# Fitting a helical minibinder to a class II aldolase domain protein

How does a small protein grip a surface where acids, bases and amides lie among a few oily side chains? Water already serves the polar groups well, so a binder must replace the partners it displaces while covering the nonpolar patches. That is the problem at this site, formed largely by loops and helices, on a class II aldolase/adducin N-terminal domain-containing protein from Bacillota.

The target: MSELQEKLDAAIWSAHTLFQKGLVGGSTGNISFLHEYRMYISRSGSCFGRLRQEDFAQVDMQGTILYGKPSKEYPMHLALYQESEAYKAVIHTHSFYATVLSCYADAESHVRNLFAYTPYLFMQTKGNIPCVAYAPPGSDALFCHFKDKTKTKPKILLLKHHGIVAGAEDVYHAFDLIEEMESSAHVYAMLKSCPDEDIDFIPH

The starting binder, 81 residues long: MEELREIFKEAEAAALEVLKNPSEALEKEYKEKSAEANIAIFKALDETEDPEDREEIRYMIRRLDALFMKFYRQAKEKADQ

Co-folded model of the target and the binder:
């Protein structure tokens, strides 16, 4: 099996699994990886639950469309790949509990609070989870806000009122980050309104 | 390969010119020539089997990507000022 086919298989499996878990729905979400100087990215209008290898468009590192019709959100993926060679895969989802978290007025404070409940998200990100200011989905304004937040080379970005973007060294690591962010946000959502004296927080 | 080299050289020249003398007109010309070149270059990479030719094509990709990154950083620094 070629390296390209292995990456395609990983992306397709990840998309199907994220759809089954409800982290994307309909035609929401987009997934990409790098192979031989180009980005392979899910096409506009594709469904993660039915994703096939024919559904991958190709874009070069400068943003030129080489094949197909890429997701309209491909500029966010490209921004990460242009920031650091360490990024080899990117996944964007509309994860429910992460989105709930993003709606808080001080979402950055609430992101920091996640780390008091479970250890795994901090271990993966070292607390570097920038919040991207709201702009209409698919807009140039959103892509500008996003690009402003890539300088710290984050593994996860929280998009206010929208969802999350994970970038990693391969598709499975990006998938793991999506899962960990959503799991941490879920635990927080369930316990946030409980009295602090009832919660045994992780020691500082 | 000779036609590909000419397309590559035109894109390289456009990149160098816009880096030296930034303007909306030169930026537009650079983006158009670079896009045209990359379409041809990636098509050639997919269709070419000769190892020496493939390595020359990879060089063209790396060169144009490097020039793009210089352009991108220059534009980003200007916007931040």
């Amino acid at each position: 099996m070629s390296e390209l086919q292995e990456k395609l298989d990983a992306a397709i499996w990840s998309a199907h699994t994220l759809f089954q878990k409800g982290l994307v729905g309909g035609s929401t979400g987009n997934i990409s990886f790098l192979h031989e100087y180009r980005m392979y990215i899910s096409r506009s209008g594709s469904c993660f639950g039915r994703l096939r290898q024919e559904d991958f468009a190709q874009v070069d590192m400068q943003g030129t469309i080489l094949y197909g019709k890429p997701s309209k959100e491909y500029p966010m993926h490209l921004a990460l790949y242009q920031e650091s060679e360490a990024y080899k895969a990117v996944i964007h989802t509309h994860s429910f509990y992460a989105t709930v978290l993003s709606c808080y007025a001080d979402a950055e404070s609430h992101v920091r609070n996640l780390f008091a409940y479970t250890p795994y998200l901090f271990m993966q990100t070292k607390g570097n989870i920038p919040c991207v200011a709201y702009a209409p989905p698919g807009s140039d304004a959103l892509f500008c806000h996003f690009k402003d937040k890539t300088k710290t080379k984050p593994k996860i970005l929280l998009l206010k009122h929208h969802g999350i973007v994970a970038g990693a060294e391969d598709v499975y690591h990006a998938f793991d980050l999506i899962e960990e962010m959503e799991s941490s946000a879920h635990v927080y959502a369930m316990l946030k309104s409980c009295p602090d004296e009832d919660i045994d927080f992780i020691p500082h | 390969m000779e036609e590909l080299r000419e397309i590559f050289k035109e894109a390289e020249a456009a990149a160098l010119e816009v880096l030296k003398n930034p303007s909306e007109a030169l930026e537009k010309e650079y983006k158009e020539k670079s896009a045209e070149a990359n379409i041809a270059i990636f098509k050639a990479l997919d269709e070419t089997e000769d190892p020496e030719d493939r390595e020359e094509i990879r060089y063209m990709i790396r060169r144009l990507d490097a020039l793009f990154m210089k352009f991108y950083r220059q534009a980003k620094e200007k916007a931040d000022q």

Every structure here, and the effect of every swap, comes from a model's calculation rather than a measurement.

The binder meets the target with helices 2 and 3. Each trial alters the incumbent, the best design so far, and is compared with it. Residues belong to the binder unless marked as the target's.

## Trial 1: I39K

I39, on helix 2, rests against the target's T64. What happens when lysine takes its place?

Predicted binding is stronger, and I39K is carried forward. K39 still lies against the target's T64. Elsewhere, D65 takes up a contact with the target's Y37 that R58 loses, and F42 leaves the target's D60. Lysine may suit this spot because its carbon stem can pack while its charged tip stays in water.

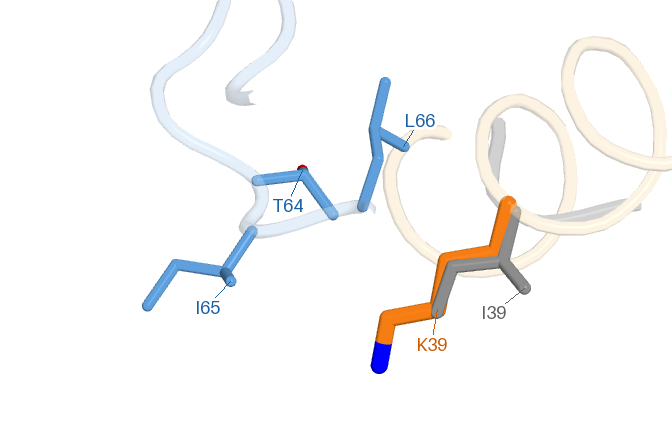
I39K near target T64, I65 and L66, with the old side chain gray, the new one orange and target residues blue. These views use one predicted model apiece and draw its polar contacts as dashes; the description keeps to bonds found in a majority of the models.

## Trial 2: K39Y, F68L, M69T

K39 touches the target's T64. On helix 3, F68 lies against the target's Q62 and Q82, and M69 grazes the latter. How does a ring at 39 fare alongside smaller residues at 68 and 69?

By the model, the variant is far less likely to bind, and the incumbent stays. No reliable arrangement of the complex emerges. Shrinking two neighbors may strip packing from helix 3, but the three swaps cannot be judged separately.

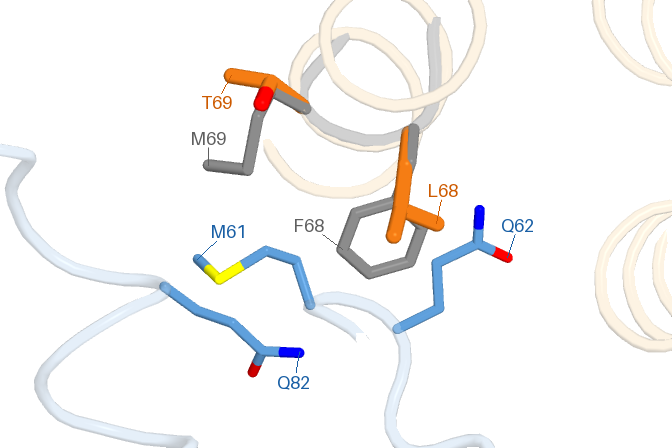
F68L and M69T, laid onto the incumbent's pose, near target M61, Q62 and Q82.

## Trial 3: F42H

F42, on helix 2, nestles among the target's Y37, R38 and L66. What does a smaller, polar ring do here?

The calculation disfavors it, so F42 remains. H42 keeps those neighbors, touches the target's D60 and hydrogen bonds to the target's R38, while R58 gains a salt bridge to the target's E36. Added contacts need not mean a better design: the new hydrogen bonds may fail to repay the cost of taking histidine out of water.

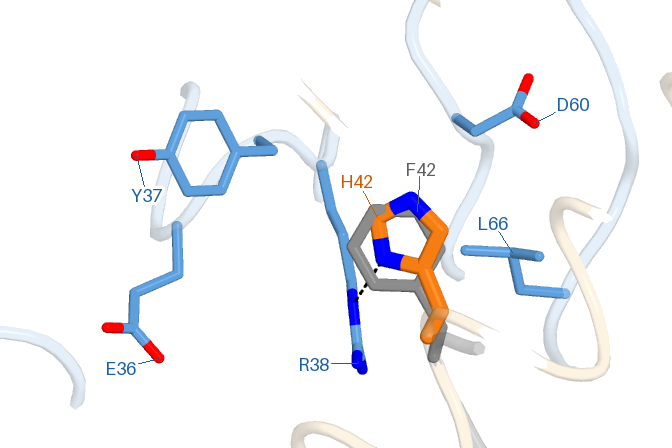
F42H among target E36, Y37, R38, D60 and L66.

## Trial 4: S34H, K39F, F42D

Along helix 2, S34 hydrogen bonds to the target's Q62, K39 meets its T64, and F42 covers its Y37, R38 and L66. What comes of putting rings at the first two positions and an acid at the third?

Predicted binding is much weaker, and none of the swaps is kept. The model cannot place this binder with confidence. Aspartate is plausibly a poor cover for a partly nonpolar patch, though the other swaps may contribute.

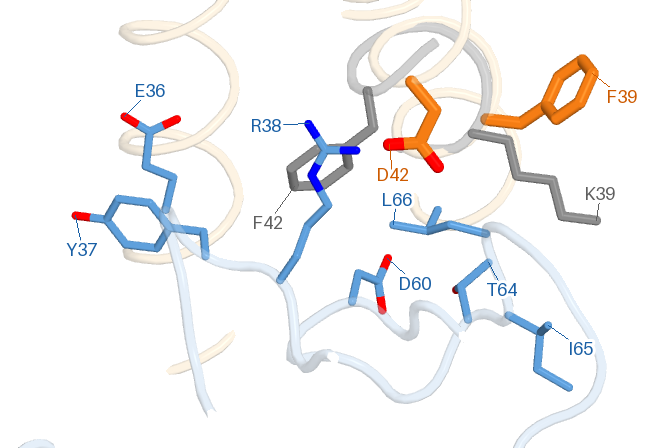
F42D and K39F, laid onto the incumbent's pose, near target E36, Y37, R38, D60, T64 and L66.

## Trial 5: F42Y, D46L, M69E

F42 leans on the target's R38, with which D46, one turn along, forms a salt bridge. M69 brushes the target's Q82. What if the ring gains a hydroxyl, position 46 loses its charge and position 69 acquires one?

The result is far inferior by the score, leaving the incumbent in place. There is no dependable complex to inspect. Leucine cannot form the salt bridge, which is one possible cause among the three changes.

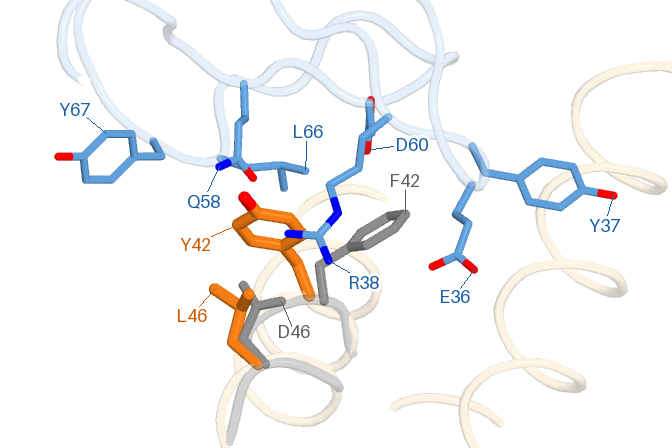
F42Y and D46L, laid onto the incumbent's pose, near target Y37, R38, D60 and L66.

## Trial 6: N38H, L45F, F68Y, K76E

On helix 2, N38 hydrogen bonds to the target's D60 and L45 grazes its R38. On helix 3, F68 touches the target's Q62 and Q82, while K76 pairs with its E83 and rests on its K151. How do three new rings and a reversed charge fare?

The model finds binding less likely, and the incumbent stands. H38 hydrogen bonds to the target's Q62 instead, F45 makes only light contact, and Y68 loses the target's Q82. E76 takes over D80's salt bridge to the target's K151 but sits near the target's E83. Repulsion between those glutamates may be part of the cost.

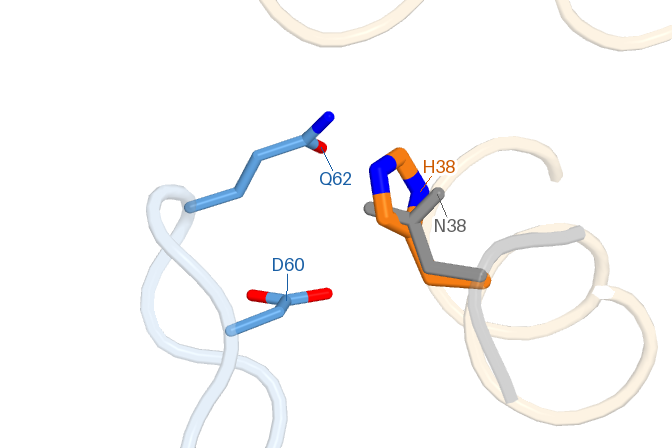
N38H beside target D60 and Q62.

## Trial 7: A35S, L45F, D65T, R73K

On helix 2, A35 touches the target's T64 and L45 skims its R38. On helix 3, D65 meets the target's Y37, and R73 has no lasting partner across the interface. What do these four swaps do together?

The calculation favors them, and all four enter the incumbent. S35 adds a hydrogen bond to the target's T64, and T65 packs against the target's Y37 and M61. F68 now reaches that methionine too, and F42 regains the target's D60. Since F45 stays peripheral and K73 makes no steady contact, S35 and T65 are the likelier contributors, although neither is tested alone.

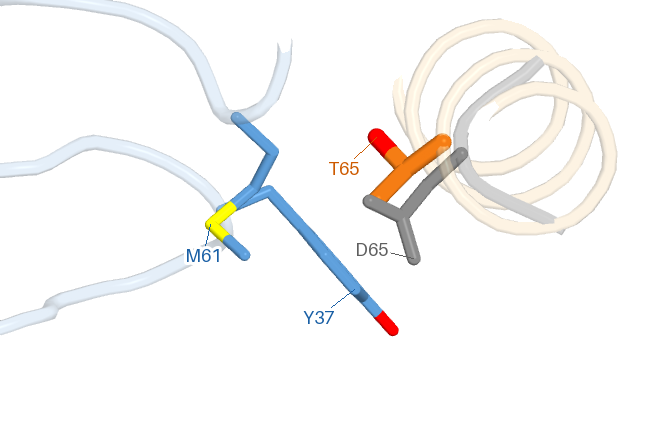
D65T beside target Y37 and M61.

## Trial 8: S34T, D46S, F68Q

S34 hydrogen bonds to the target's Q62, D46 pairs with its R38, and F68 covers its M61, Q62 and Q82. How do threonine, serine and glutamine serve in their places?

Predicted binding falls sharply, so the swaps are dropped. The binder's placement becomes uncertain. Losing a salt bridge and an aromatic surface together could explain the fall.

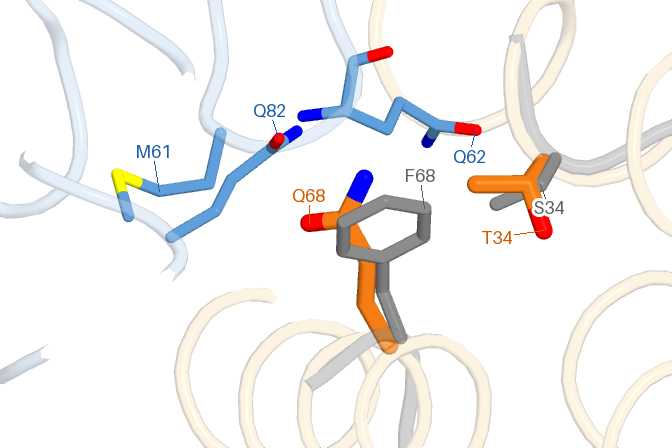
F68Q and S34T, laid onto the incumbent's pose, near target M61, Q62 and Q82.

## Trial 9: D46E, F68W, M69R, D80G

D46 pairs with the target's R38, F68 and M69 both touch its Q82, and D80, near the end of helix 3, just reaches its K151. What follows from enlarging the first three and removing the fourth side chain?

This combination is strongly disfavored by the calculation, and the incumbent holds. With no trustworthy pose, the cause stays open. Larger residues may crowd the interface, and glycine may loosen the helix end.

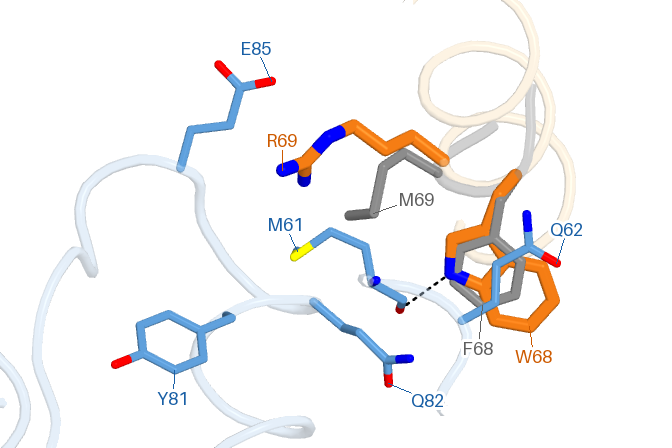
F68W and M69R near target M61, Q62, Y81, Q82 and E85.

## Trial 10: S34Y

S34 offers a hydrogen bond to the target's Q62. What changes when its hydroxyl moves to the end of a ring?

By the score, the variant is inferior, and serine stays. Y34 lies against the target's Q62 without the hydrogen bond. The backbone of K31 bonds to that glutamine instead, while F42 loses the target's D60. A short side chain probably places the hydroxyl better.

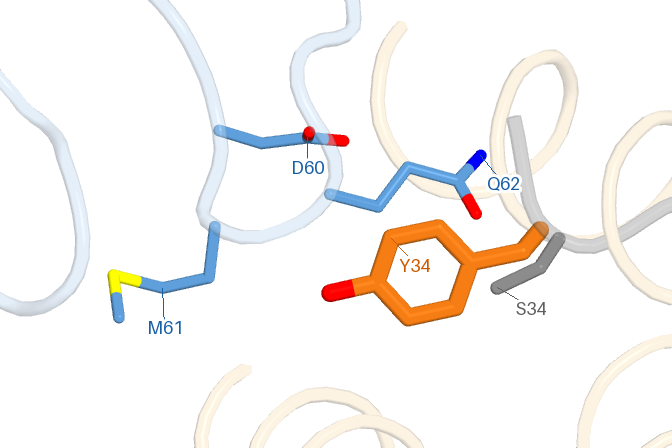
S34Y near target D60, M61 and Q62.

## Trial 11: A75E

A75 sits on helix 3 with no steady contact with the target. Does an acid here matter?

Predicted binding is about the same, and the incumbent keeps alanine. E75 finds no lasting partner on the target either, which probably explains the indifference.

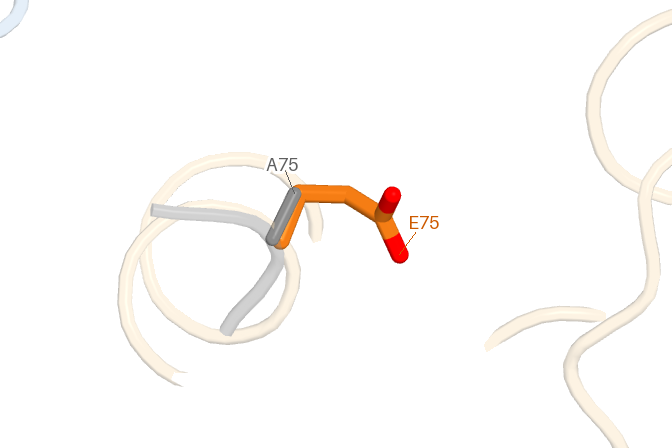
A75E, with no target residue close enough to draw.

## Trial 12: I61L

I61, on helix 3, presses on the target's Y37. What does moving the side chain's branch point do?

The model finds binding about as likely as before, so I61 is retained. L61 meets the same ring, while F45 settles against the target's E36 and S35 loses its packing against the target's T64. Either hydrocarbon shape seems adequate.

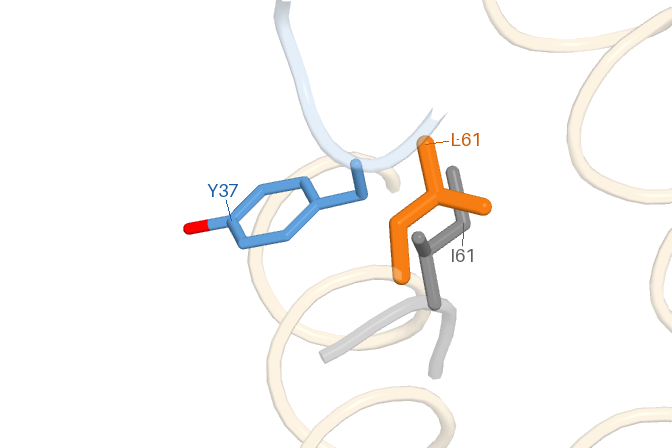
I61L beside target Y37.

## Trial 13: S34A, S35A, K39I, T65D

S34 and S35 hydrogen bond to the target's Q62 and T64, respectively. K39 also touches that threonine, and T65 spans the target's Y37 and M61. What if S34 becomes alanine and the other three return to their starting residues?

Predicted binding is weaker, and the incumbent is unchanged. Both serine hydrogen bonds vanish, though A35 and I39 still touch the target's T64. D65 keeps the target's Y37, but neither it nor F68 reaches the target's M61. These losses are plausible causes, consistent with trial 7, but their shares are unknown.

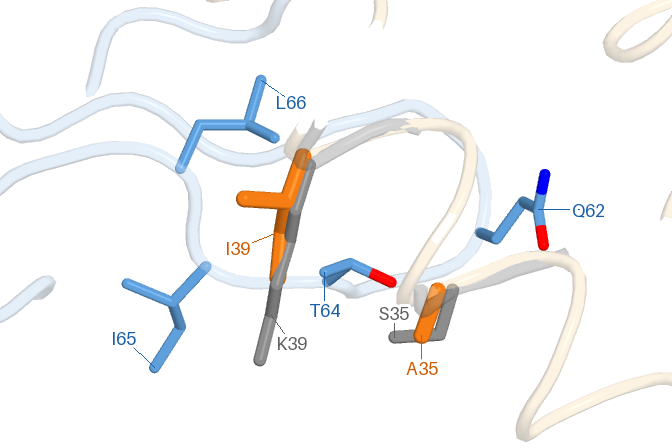
K39I and S35A near target Q62, T64, I65 and L66.

## Trial 14: D46K

D46 forms a salt bridge with the target's R38. How does the interface respond to a long, basic side chain here?

Binding becomes far less likely, by the model, and D46 stays. This swap alone leaves the binder without a credible placement, probably because attraction to the arginine turns into repulsion. Changes at 46 may therefore have mattered in trials 5, 8 and 9 too, although charge cannot explain trial 9, where glutamate preserves it.

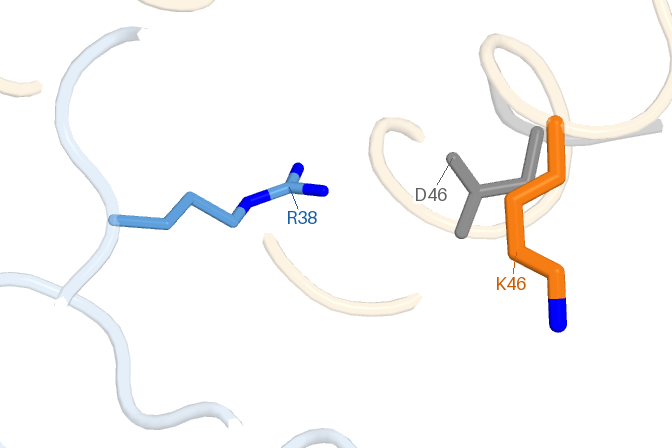
D46K beside target R38.

## Trial 15: A14L, K31L, K76R

A14, on helix 1, has no steady target contact, and K31, on helix 2, grazes the target's Q62. K76 pairs with the target's E83, hydrogen bonds to its T150 and rests on its K151. What do two leucines and an arginine bring?

The variant is superior by the score and becomes the incumbent. R76 keeps lysine's contacts and adds a hydrogen bond to the backbone of the target's K147. L31 bonds through its own backbone to the target's Q62, while L14 stays out of contact. Arginine's broad head, able to serve several acceptors, may help, but the trial does not isolate it.

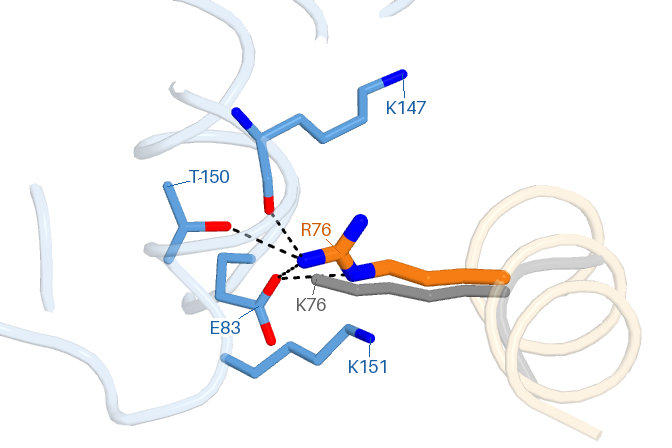
K76R among target E83, K147, T150 and K151.

## The resulting design

The best design overall comes from trial 15 and carries A14L, K31L, A35S, I39K, L45F, D65T, R73K and K76R. Its predicted binding is far stronger than the starting design's, and its interface is modelled with confidence.

Its sequence: MEELREIFKEAEALALEVLKNPSEALEKEYLEKSSEANKAIFKAFDETEDPEDREEIRYMIRRLTALFMKFYKQAREKADQ

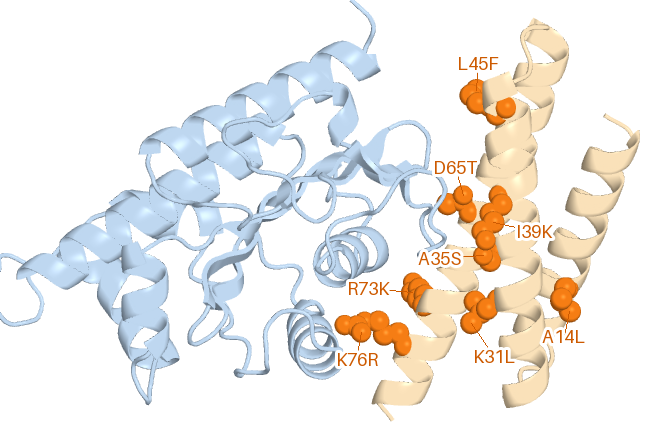
The whole final complex, with the target pale blue, the binder pale orange and side chains that differ from the start as orange spheres.

## What does this target want from a binder?

On helix 2, the predictions favor aspartate at 46 facing the target's R38, phenylalanine at 42 over its Y37, R38 and L66, serine at 34 for its Q62, and lysine over isoleucine at 39. Single swaps support each preference.

Evidence from combined swaps is less direct. It favors serine at 35 for the target's T64, threonine at 65 and phenylalanine at 68 around its M61, and arginine at 76 near its E83. Position 61 accepts isoleucine or leucine, and position 75 tolerates glutamate.

The predictions argue most clearly against lysine at 46, and also against histidine at 42 and tyrosine at 34. An acid at 76 and replacements for F68 deserve caution, though they are tried only alongside other changes.